The target is a DUF3791 domain-containing protein from Clostridium: MTNKYSYKGQDITLDIIMKVEKIISIICEKTGETFEEVLKKFYKSNTYKALQNTESVLWAESSQYIVDELFREWESK

The starting binder is an antibody Fv, numbered sequentially along each chain: VH: EVHLLESGGNLVQPGGSLRLSCAASGFTLSKYTMSWVRQAPGKGLEWVSGVSASGGRTDYADAVKGRFTITRDNSKNTLYLQMNSLRAEDTAIYYCAKSGPGSQWGYPASWGQGTLVTVSS VL: DIQMTQSPSSLSASVGDRVTITCQASQDVSGYLAWYQQKPGKAPELRIYDASNLHTGVPSRFSGSGSGTDFTFTISSLQPEDIATYYCQQKRRLRSTFGPGTKVDIK

Folding the sequences together gives this model.
Amino acid sequence: MTNKYSYKGQDITLDIIMKVEKIISIICEKTGETFEEVLKKFYKSNTYKALQNTESVLWAESSQYIVDELFREWESK
Amino acid sequence: EVHLLESGGNLVQPGGSLRLSCAASGFTLSKYTMSWVRQAPGKGLEWVSGVSASGGRTDYADAVKGRFTITRDNSKNTLYLQMNSLRAEDTAIYYCAKSGPGSQWGYPASWGQGTLVTVSS
Amino acid sequence: DIQMTQSPSSLSASVGDRVTITCQASQDVSGYLAWYQQKPGKAPELRIYDASNLHTGVPSRFSGSGSGTDFTFTISSLQPEDIATYYCQQKRRLRSTFGPGTKVDIK
Repeated sequence: MTNKYSYKGQDITLDIIMKVEKIISIICEKTGETFEEVLKKFYKSNTYKALQNTESVLWAESSQYIVDELFREWESK
Repeated sequence: EVHLLESGGNLVQPGGSLRLSCAASGFTLSKYTMSWVRQAPGKGLEWVSGVSASGGRTDYADAVKGRFTITRDNSKNTLYLQMNSLRAEDTAIYYCAKSGPGSQWGYPASWGQGTLVTVSS
Repeated sequence: DIQMTQSPSSLSASVGDRVTITCQASQDVSGYLAWYQQKPGKAPELRIYDASNLHTGVPSRFSGSGSGTDFTFTISSLQPEDIATYYCQQKRRLRSTFGPGTKVDIK
């Protein structure tokens, strides 16, 4: 697999993958929604787009911080 | 402000049916996990049922599974609990509860005043 | 269903005392545990969520800790308004279980 994500010369692809998996797990546990519903809604979110932008450094925040951002985003719509 | 008003509690005979309503105001019901929690007189809290925000998932305590059905009407912003085959042990105050916002999601944070269901001969 | 226990079932303490209540789950609930305060004739009120986070407006004398199966709720300095029954609650997805409750009184 080619490196998809880097930050200041460091490959952070695994860090982002593990963060995404943890975020989705937390949301499923808190909401009771199916994995498929959570995945679909998460990948459309502005928070996920910010996570993919490695210069945002959002990937360095805790999974719970990112989950909190997602809930704020979804409640505001 | 968030407000939940339960209604429909009554005296019924064993084997009877009853439908509880929870009218919600101050928030959009379909944005949050909603639940029913009951409390028998002088006893502790017992979770009864919940429905996910999307409405695609519902779940029930073992004691009521197959007899109770949680539904909602988003156009009326109202949650329901249909209770069939009622038993004496279903006697309780039934609370409607809304999950908390943000990081509190999934935890009943806003509660109504409850409605009393009595199942007795 | 996950079984929840609480200890003690009741206690009496003086104003200003440190009060500790424990809650134990029959299986791992990670950190998805809440604490509720219920006064007679009233609906329960959320005090702690995710094991250790204070609900908005809750006084700092309340705290919670733990993970997995063993959880602790503490009132650092008991006040008269803290007379209530306290319940823990585990929550995984939609399904949930409350503990049996701990009644807290003033001596």

The site centers on the target's helical Glu29, Lys30 and Thr31 and the following loop, including Gly32 and Glu33, with Phe71 and Glu75 on another helix. The light chain meets Glu29 and Lys30, heavy CDR-H2 holds Glu33, and CDR-H3 lies against Thr31 and Phe71. All structures here are computed rather than measured, so every effect on binding is a prediction.

## Heavy Ser54Leu and Ser103Ile

The predicted annotation for heavy Ser54Leu with Ser103Ile is affinity-reducing. Leu54 gains packing against target Glu33, Glu37, Val38 and Lys41, but gives up serine's side-chain hydrogen bond to Glu33. Ile103 touches target Asp68 and loses the backbone bond to Lys30. Greasy side chains probably suit these charged surroundings poorly, though neither substitution is tested alone.

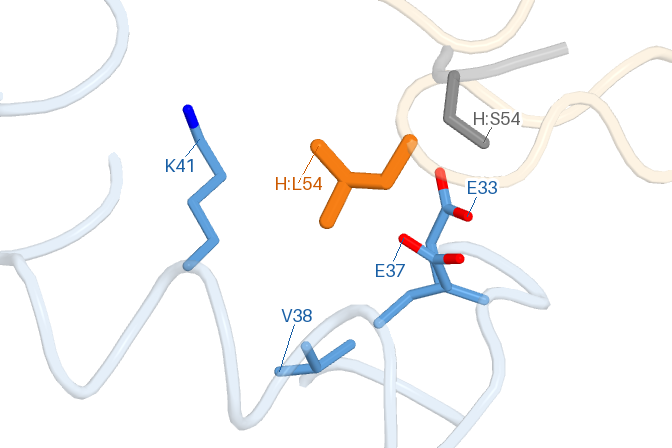
Heavy Ser54Leu with target Glu33, Glu37, Val38 and Lys41; the old side chain is gray, the new one orange and the target's residues blue. The close-ups each come from a single predicted structure, whose polar contacts are dashed; some don't hold up in repeat predictions, and the text doesn't count them.

## Heavy Pro101Ala

Heavy Pro101Ala is likely an improvement, and this mutant becomes the parent sequence. Both proline and alanine only graze target Glu75, and nearby contacts are both gained and lost, so they offer no clear explanation. Removing proline's ring may let CDR-H3 settle more comfortably.

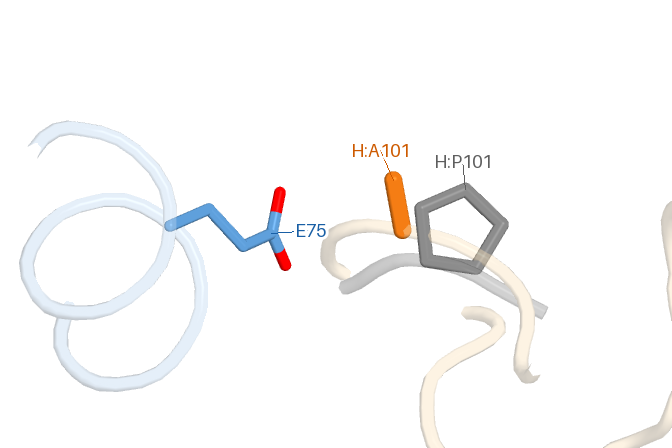
Heavy Pro101Ala with target Glu75.

## Light Leu94Gln

Binding after light Leu94Gln is predicted to be much weaker, and no reliable complex emerges. Leucine only brushes target Thr31 and Gly32. It may shield that stretch or support CDR-L3 in a way polar glutamine cannot.

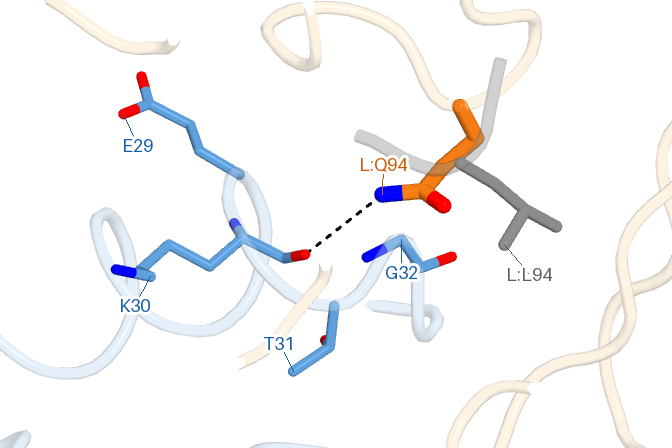
Light Leu94Gln with target Glu29, Lys30, Thr31 and Gly32.

## Light Asp50His

Light Asp50His is predicted to be strongly affinity-reducing. Aspartate forms a salt bridge with target Lys30, whereas the mutant cannot be placed with confidence. Histidine has no negative charge to offer the lysine, which suggests that this pairing anchors the interface.

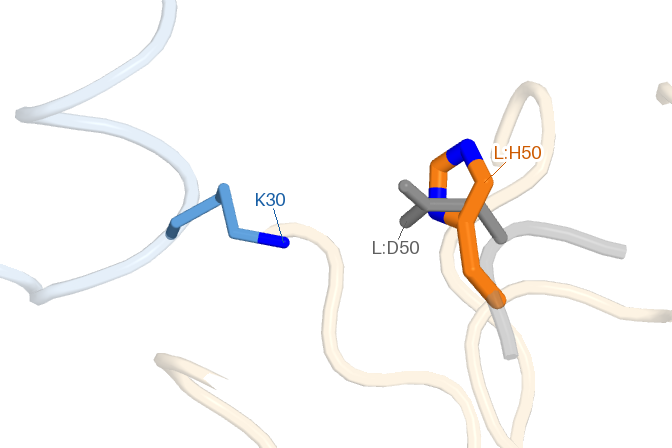
Light Asp50His with target Lys30.

## Light Arg92His

Light Arg92His is likely a wash, so arginine stays. Histidine still packs against target Glu29 and replaces the salt bridge with a hydrogen bond. Light Arg93 also loses its bridge to Glu29, but light Lys91 gains bonds to the target backbone, perhaps compensating.

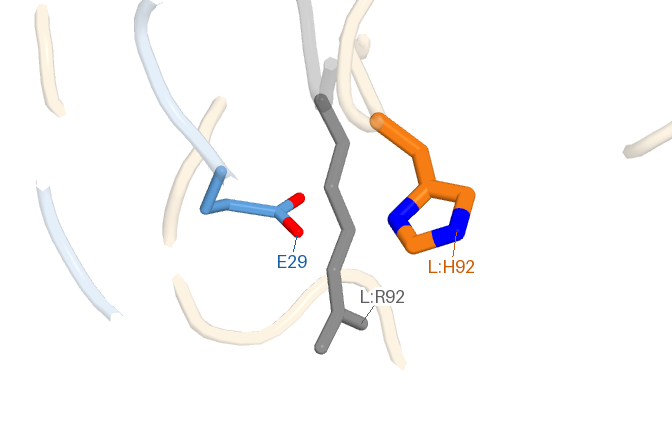
Light Arg92His with target Glu29.

## Heavy Arg57Asn and Trp105Phe

Binding after heavy Arg57Asn with Trp105Phe is predicted to be stronger, and both enter the parent sequence. Arg57 rests against target Thr34, while the shorter Asn57 hydrogen-bonds to target Glu33 and Glu37. Phe105 keeps tryptophan's contacts with target Thr31 and Phe71 using a smaller ring. This mutant alone cannot apportion the credit.

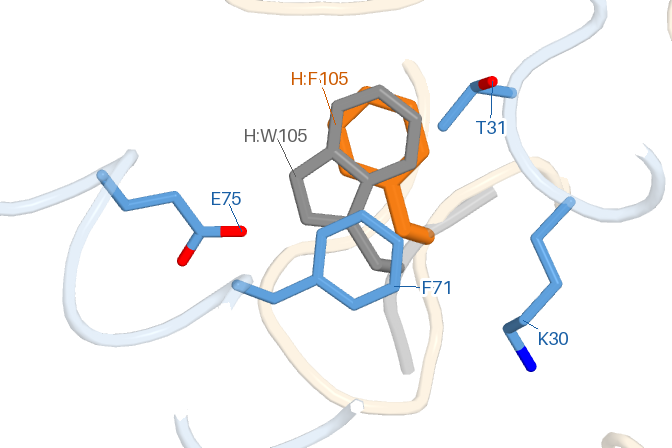
Heavy Trp105Phe with target Lys30, Thr31, Phe71 and Glu75.

## Heavy Phe105Trp and light Tyr32Phe

The computed annotation for heavy Phe105Trp with light Tyr32Phe is affinity-reducing. The restored tryptophan touches the same target Thr31 and Phe71. Light Phe32 keeps tyrosine's contact with target Glu29 and adds Ile26 and Lys30. With no contact lost, the decline has no evident cause.

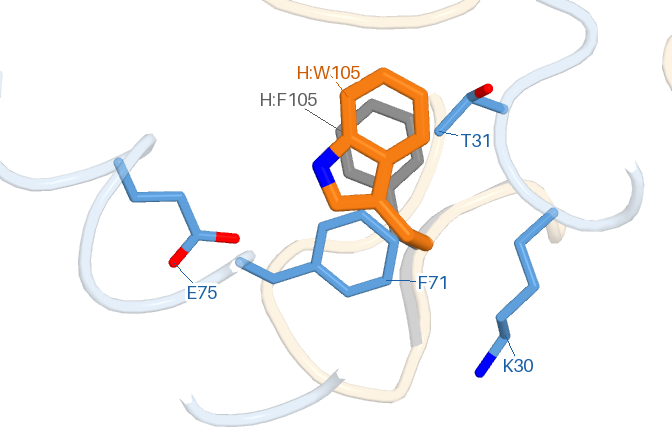
Heavy Phe105Trp with target Lys30, Thr31, Phe71 and Glu75.

## Light Asn53Arg

Light Asn53Arg is likely an improvement and joins the parent sequence. Asparagine has no stable partner, but the long, positive arginine reaches target Asp68 and forms a salt bridge, plausibly the source of the gain. Meanwhile, heavy Tyr32 replaces heavy Gly102 in hydrogen-bonding to target Glu75.

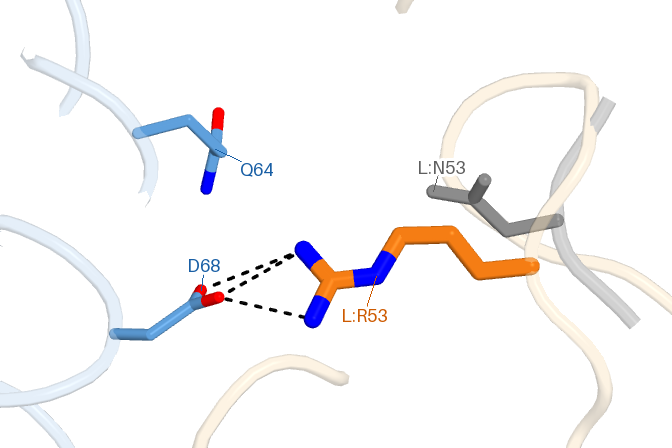
Light Asn53Arg with target Gln64 and Asp68.

## Heavy Thr33Ile and Phe105Trp

Modeled binding after heavy Thr33Ile with Phe105Trp is much weaker. Isoleucine presses against target Thr31, which threonine only skims, and tryptophan adds a contact with target Lys30. Heavy Lys31 and Tyr32 both lose hydrogen bonds to target Glu75. Two larger side chains beside Thr31 may displace CDR-H1.

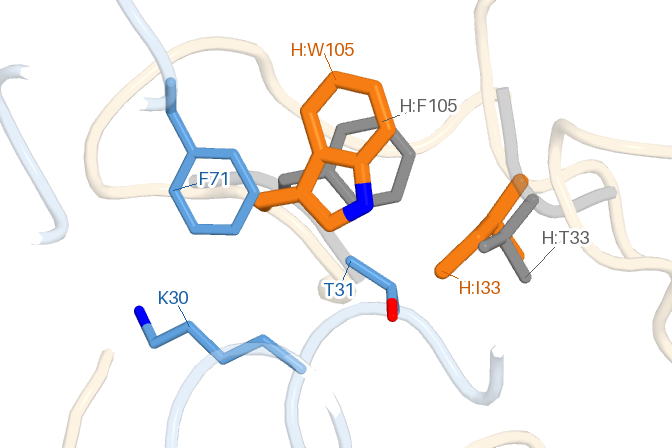
Heavy Phe105Trp and Thr33Ile with target Lys30, Thr31 and Phe71.

## Heavy Phe105Trp and light Tyr32Phe with light Arg53

Heavy Phe105Trp with light Tyr32Phe, now on the parent sequence carrying light Arg53, is predicted to be affinity-reducing. Tryptophan spreads onto target Lys30 and Glu75, and light Phe32 adds target Ile26. Some backbone hydrogen bonds appear, but heavy Lys31 and Tyr32 again lose theirs to Glu75. Broader contact need not mean a better fit.

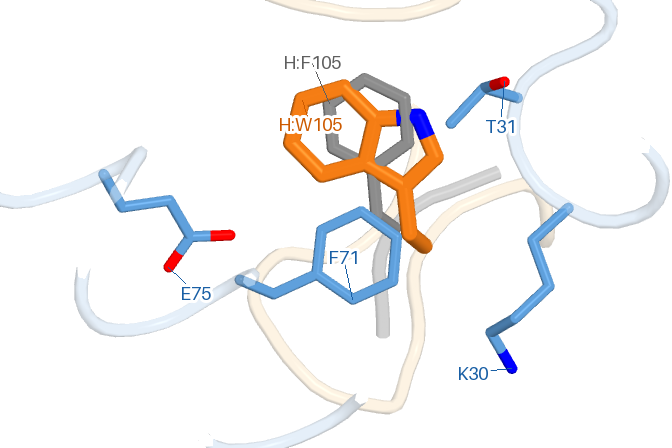
Heavy Phe105Trp with target Lys30, Thr31, Phe71 and Glu75.

## Heavy Gln104Glu and Phe105Trp

Heavy Gln104Glu with Phe105Trp is likely a setback. Neither glutamine nor glutamate at 104 keeps a target contact. Tryptophan reaches target Glu75, and the same two CDR-H1 hydrogen bonds disappear. Suspicion falls on the larger ring, although an added negative charge near this acidic site could contribute.

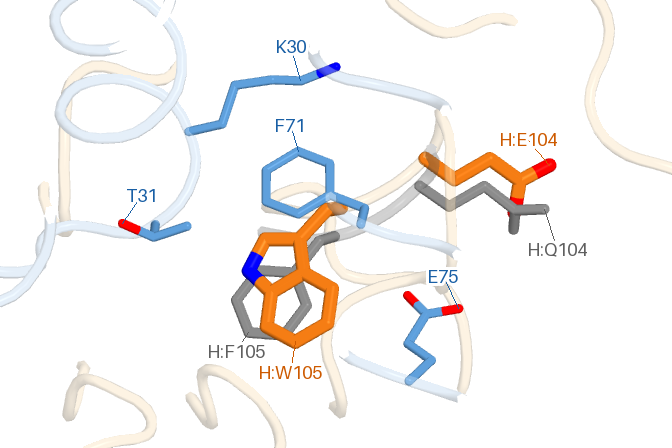
Heavy Phe105Trp and Gln104Glu with target Lys30, Thr31, Phe71 and Glu75.

## Light Tyr32Phe

Binding after light Tyr32Phe alone is predicted to be about the same, and tyrosine stays. Both rings lie against target Glu29 and Lys30, with phenylalanine also touching Ile26, so the hydroxyl seems dispensable. This points to heavy Phe105Trp as the costly half of their earlier pairing.

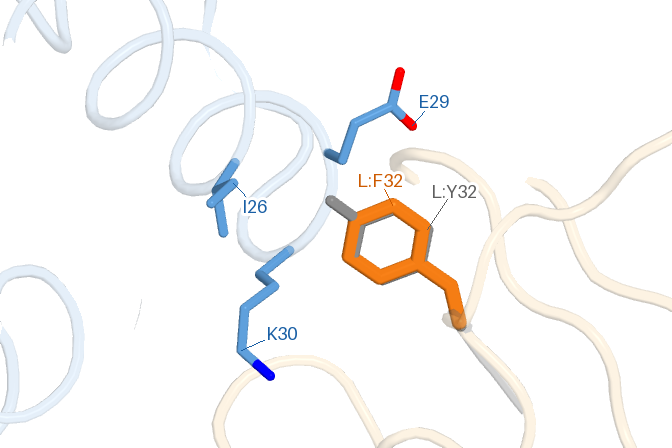
Light Tyr32Phe with target Ile26, Glu29 and Lys30.

## Light Tyr32Phe and His55Gln

The predicted annotation for light Tyr32Phe with His55Gln is affinity-neutral, and neither is kept. Phenylalanine again adds target Ile26 to its contacts. Neither histidine nor glutamine at 55 engages the target steadily, consistent with that substitution making little difference.

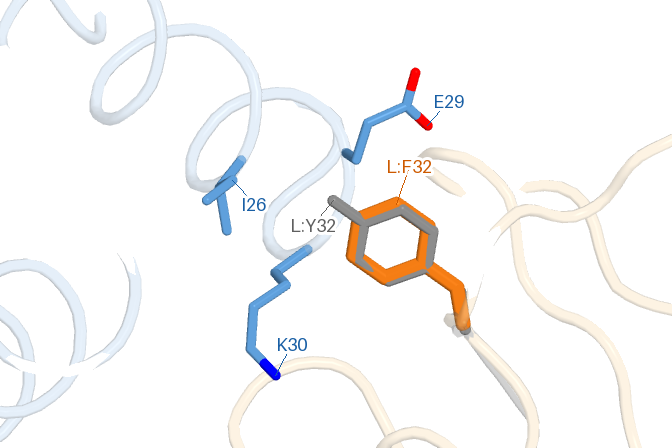
Light Tyr32Phe with target Ile26, Glu29 and Lys30.

## Heavy Gly106Glu

Heavy Gly106Glu is likely a major setback. Glycine sits just within reach of target Lys30, but glutamate does not pair with that lysine. The antibody docks differently, with Glu106 forming salt bridges to target Lys19 and Lys22 and hydrogen bonds to Ser63. The original arrangement may need glycine's small size or backbone freedom.

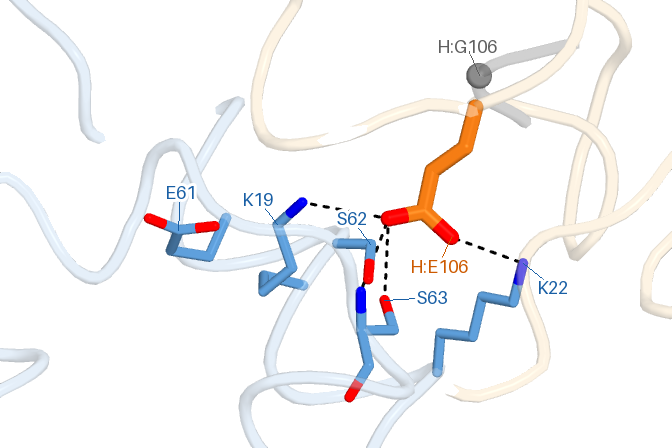
Heavy Gly106Glu, with the old binder laid onto the new pose, beside target Lys19, Lys22, Glu61, Ser62 and Ser63.

## Heavy Ser52Ile

Binding after heavy Ser52Ile is expected to be much weaker. Isoleucine packs against target Gly32 and Glu33 but cannot replace serine's hydrogen bond to Glu33. Heavy Ala53 and Ser54 lose their backbone bonds to that glutamate too, suggesting that one branched side chain disrupts the whole polar cradle.

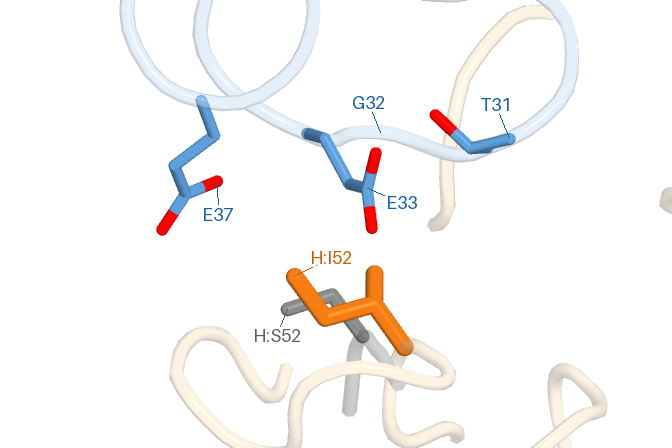
Heavy Ser52Ile with target Thr31, Gly32, Glu33 and Glu37.

## What this target wants

The best design carries heavy Arg57Asn, Pro101Ala and Trp105Phe with light Asn53Arg. Its interface is modeled with confidence, and its predicted binding is far stronger than the starting antibody's.

Its sequence is: VH: EVHLLESGGNLVQPGGSLRLSCAASGFTLSKYTMSWVRQAPGKGLEWVSGVSASGGNTDYADAVKGRFTITRDNSKNTLYLQMNSLRAEDTAIYYCAKSGAGSQFGYPASWGQGTLVTVSS VL: DIQMTQSPSSLSASVGDRVTITCQASQDVSGYLAWYQQKPGKAPELRIYDASRLHTGVPSRFSGSGSGTDFTFTISSLQPEDIATYYCQQKRRLRSTFGPGTKVDIK

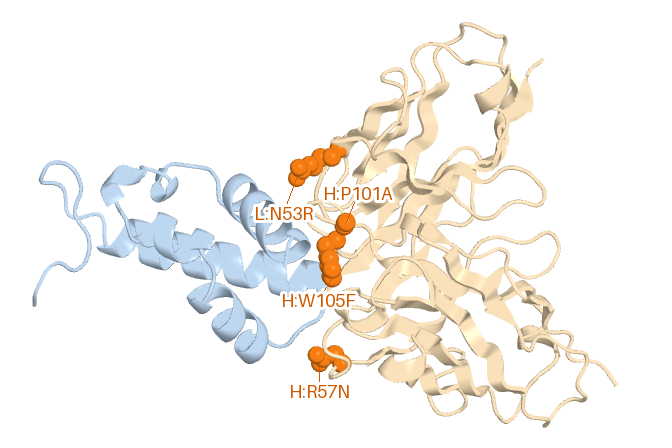
The final complex, with the target pale blue, the binder pale orange and side chains that differ from the start as orange spheres.

The predictions favor matched charges on the light chain: Asp50 for target Lys30 and Arg53 for target Asp68. Target Glu29 accepts arginine or histidine at light 92 and either tyrosine or phenylalanine at light 32. Leucine is preferred to glutamine at light 94, beside target Gly32.

On the heavy chain, they favor small hydrogen-bond donors at 52 and 54 around target Glu33, Phe105 against target Thr31 and Phe71, and intact bonds from Lys31 and Tyr32 to target Glu75. Alanine suits heavy 101 and glycine heavy 106. Heavy Asn57 is less certain, since it is never tested alone and its hydrogen bonds are absent from the final model.

The changes to avoid, by these predictions, are removing the charge at light 50, putting bulky hydrophobic residues around target Glu33, and enlarging heavy 105 or 106. Extra packing does not appear to repay the loss of well-placed polar contacts.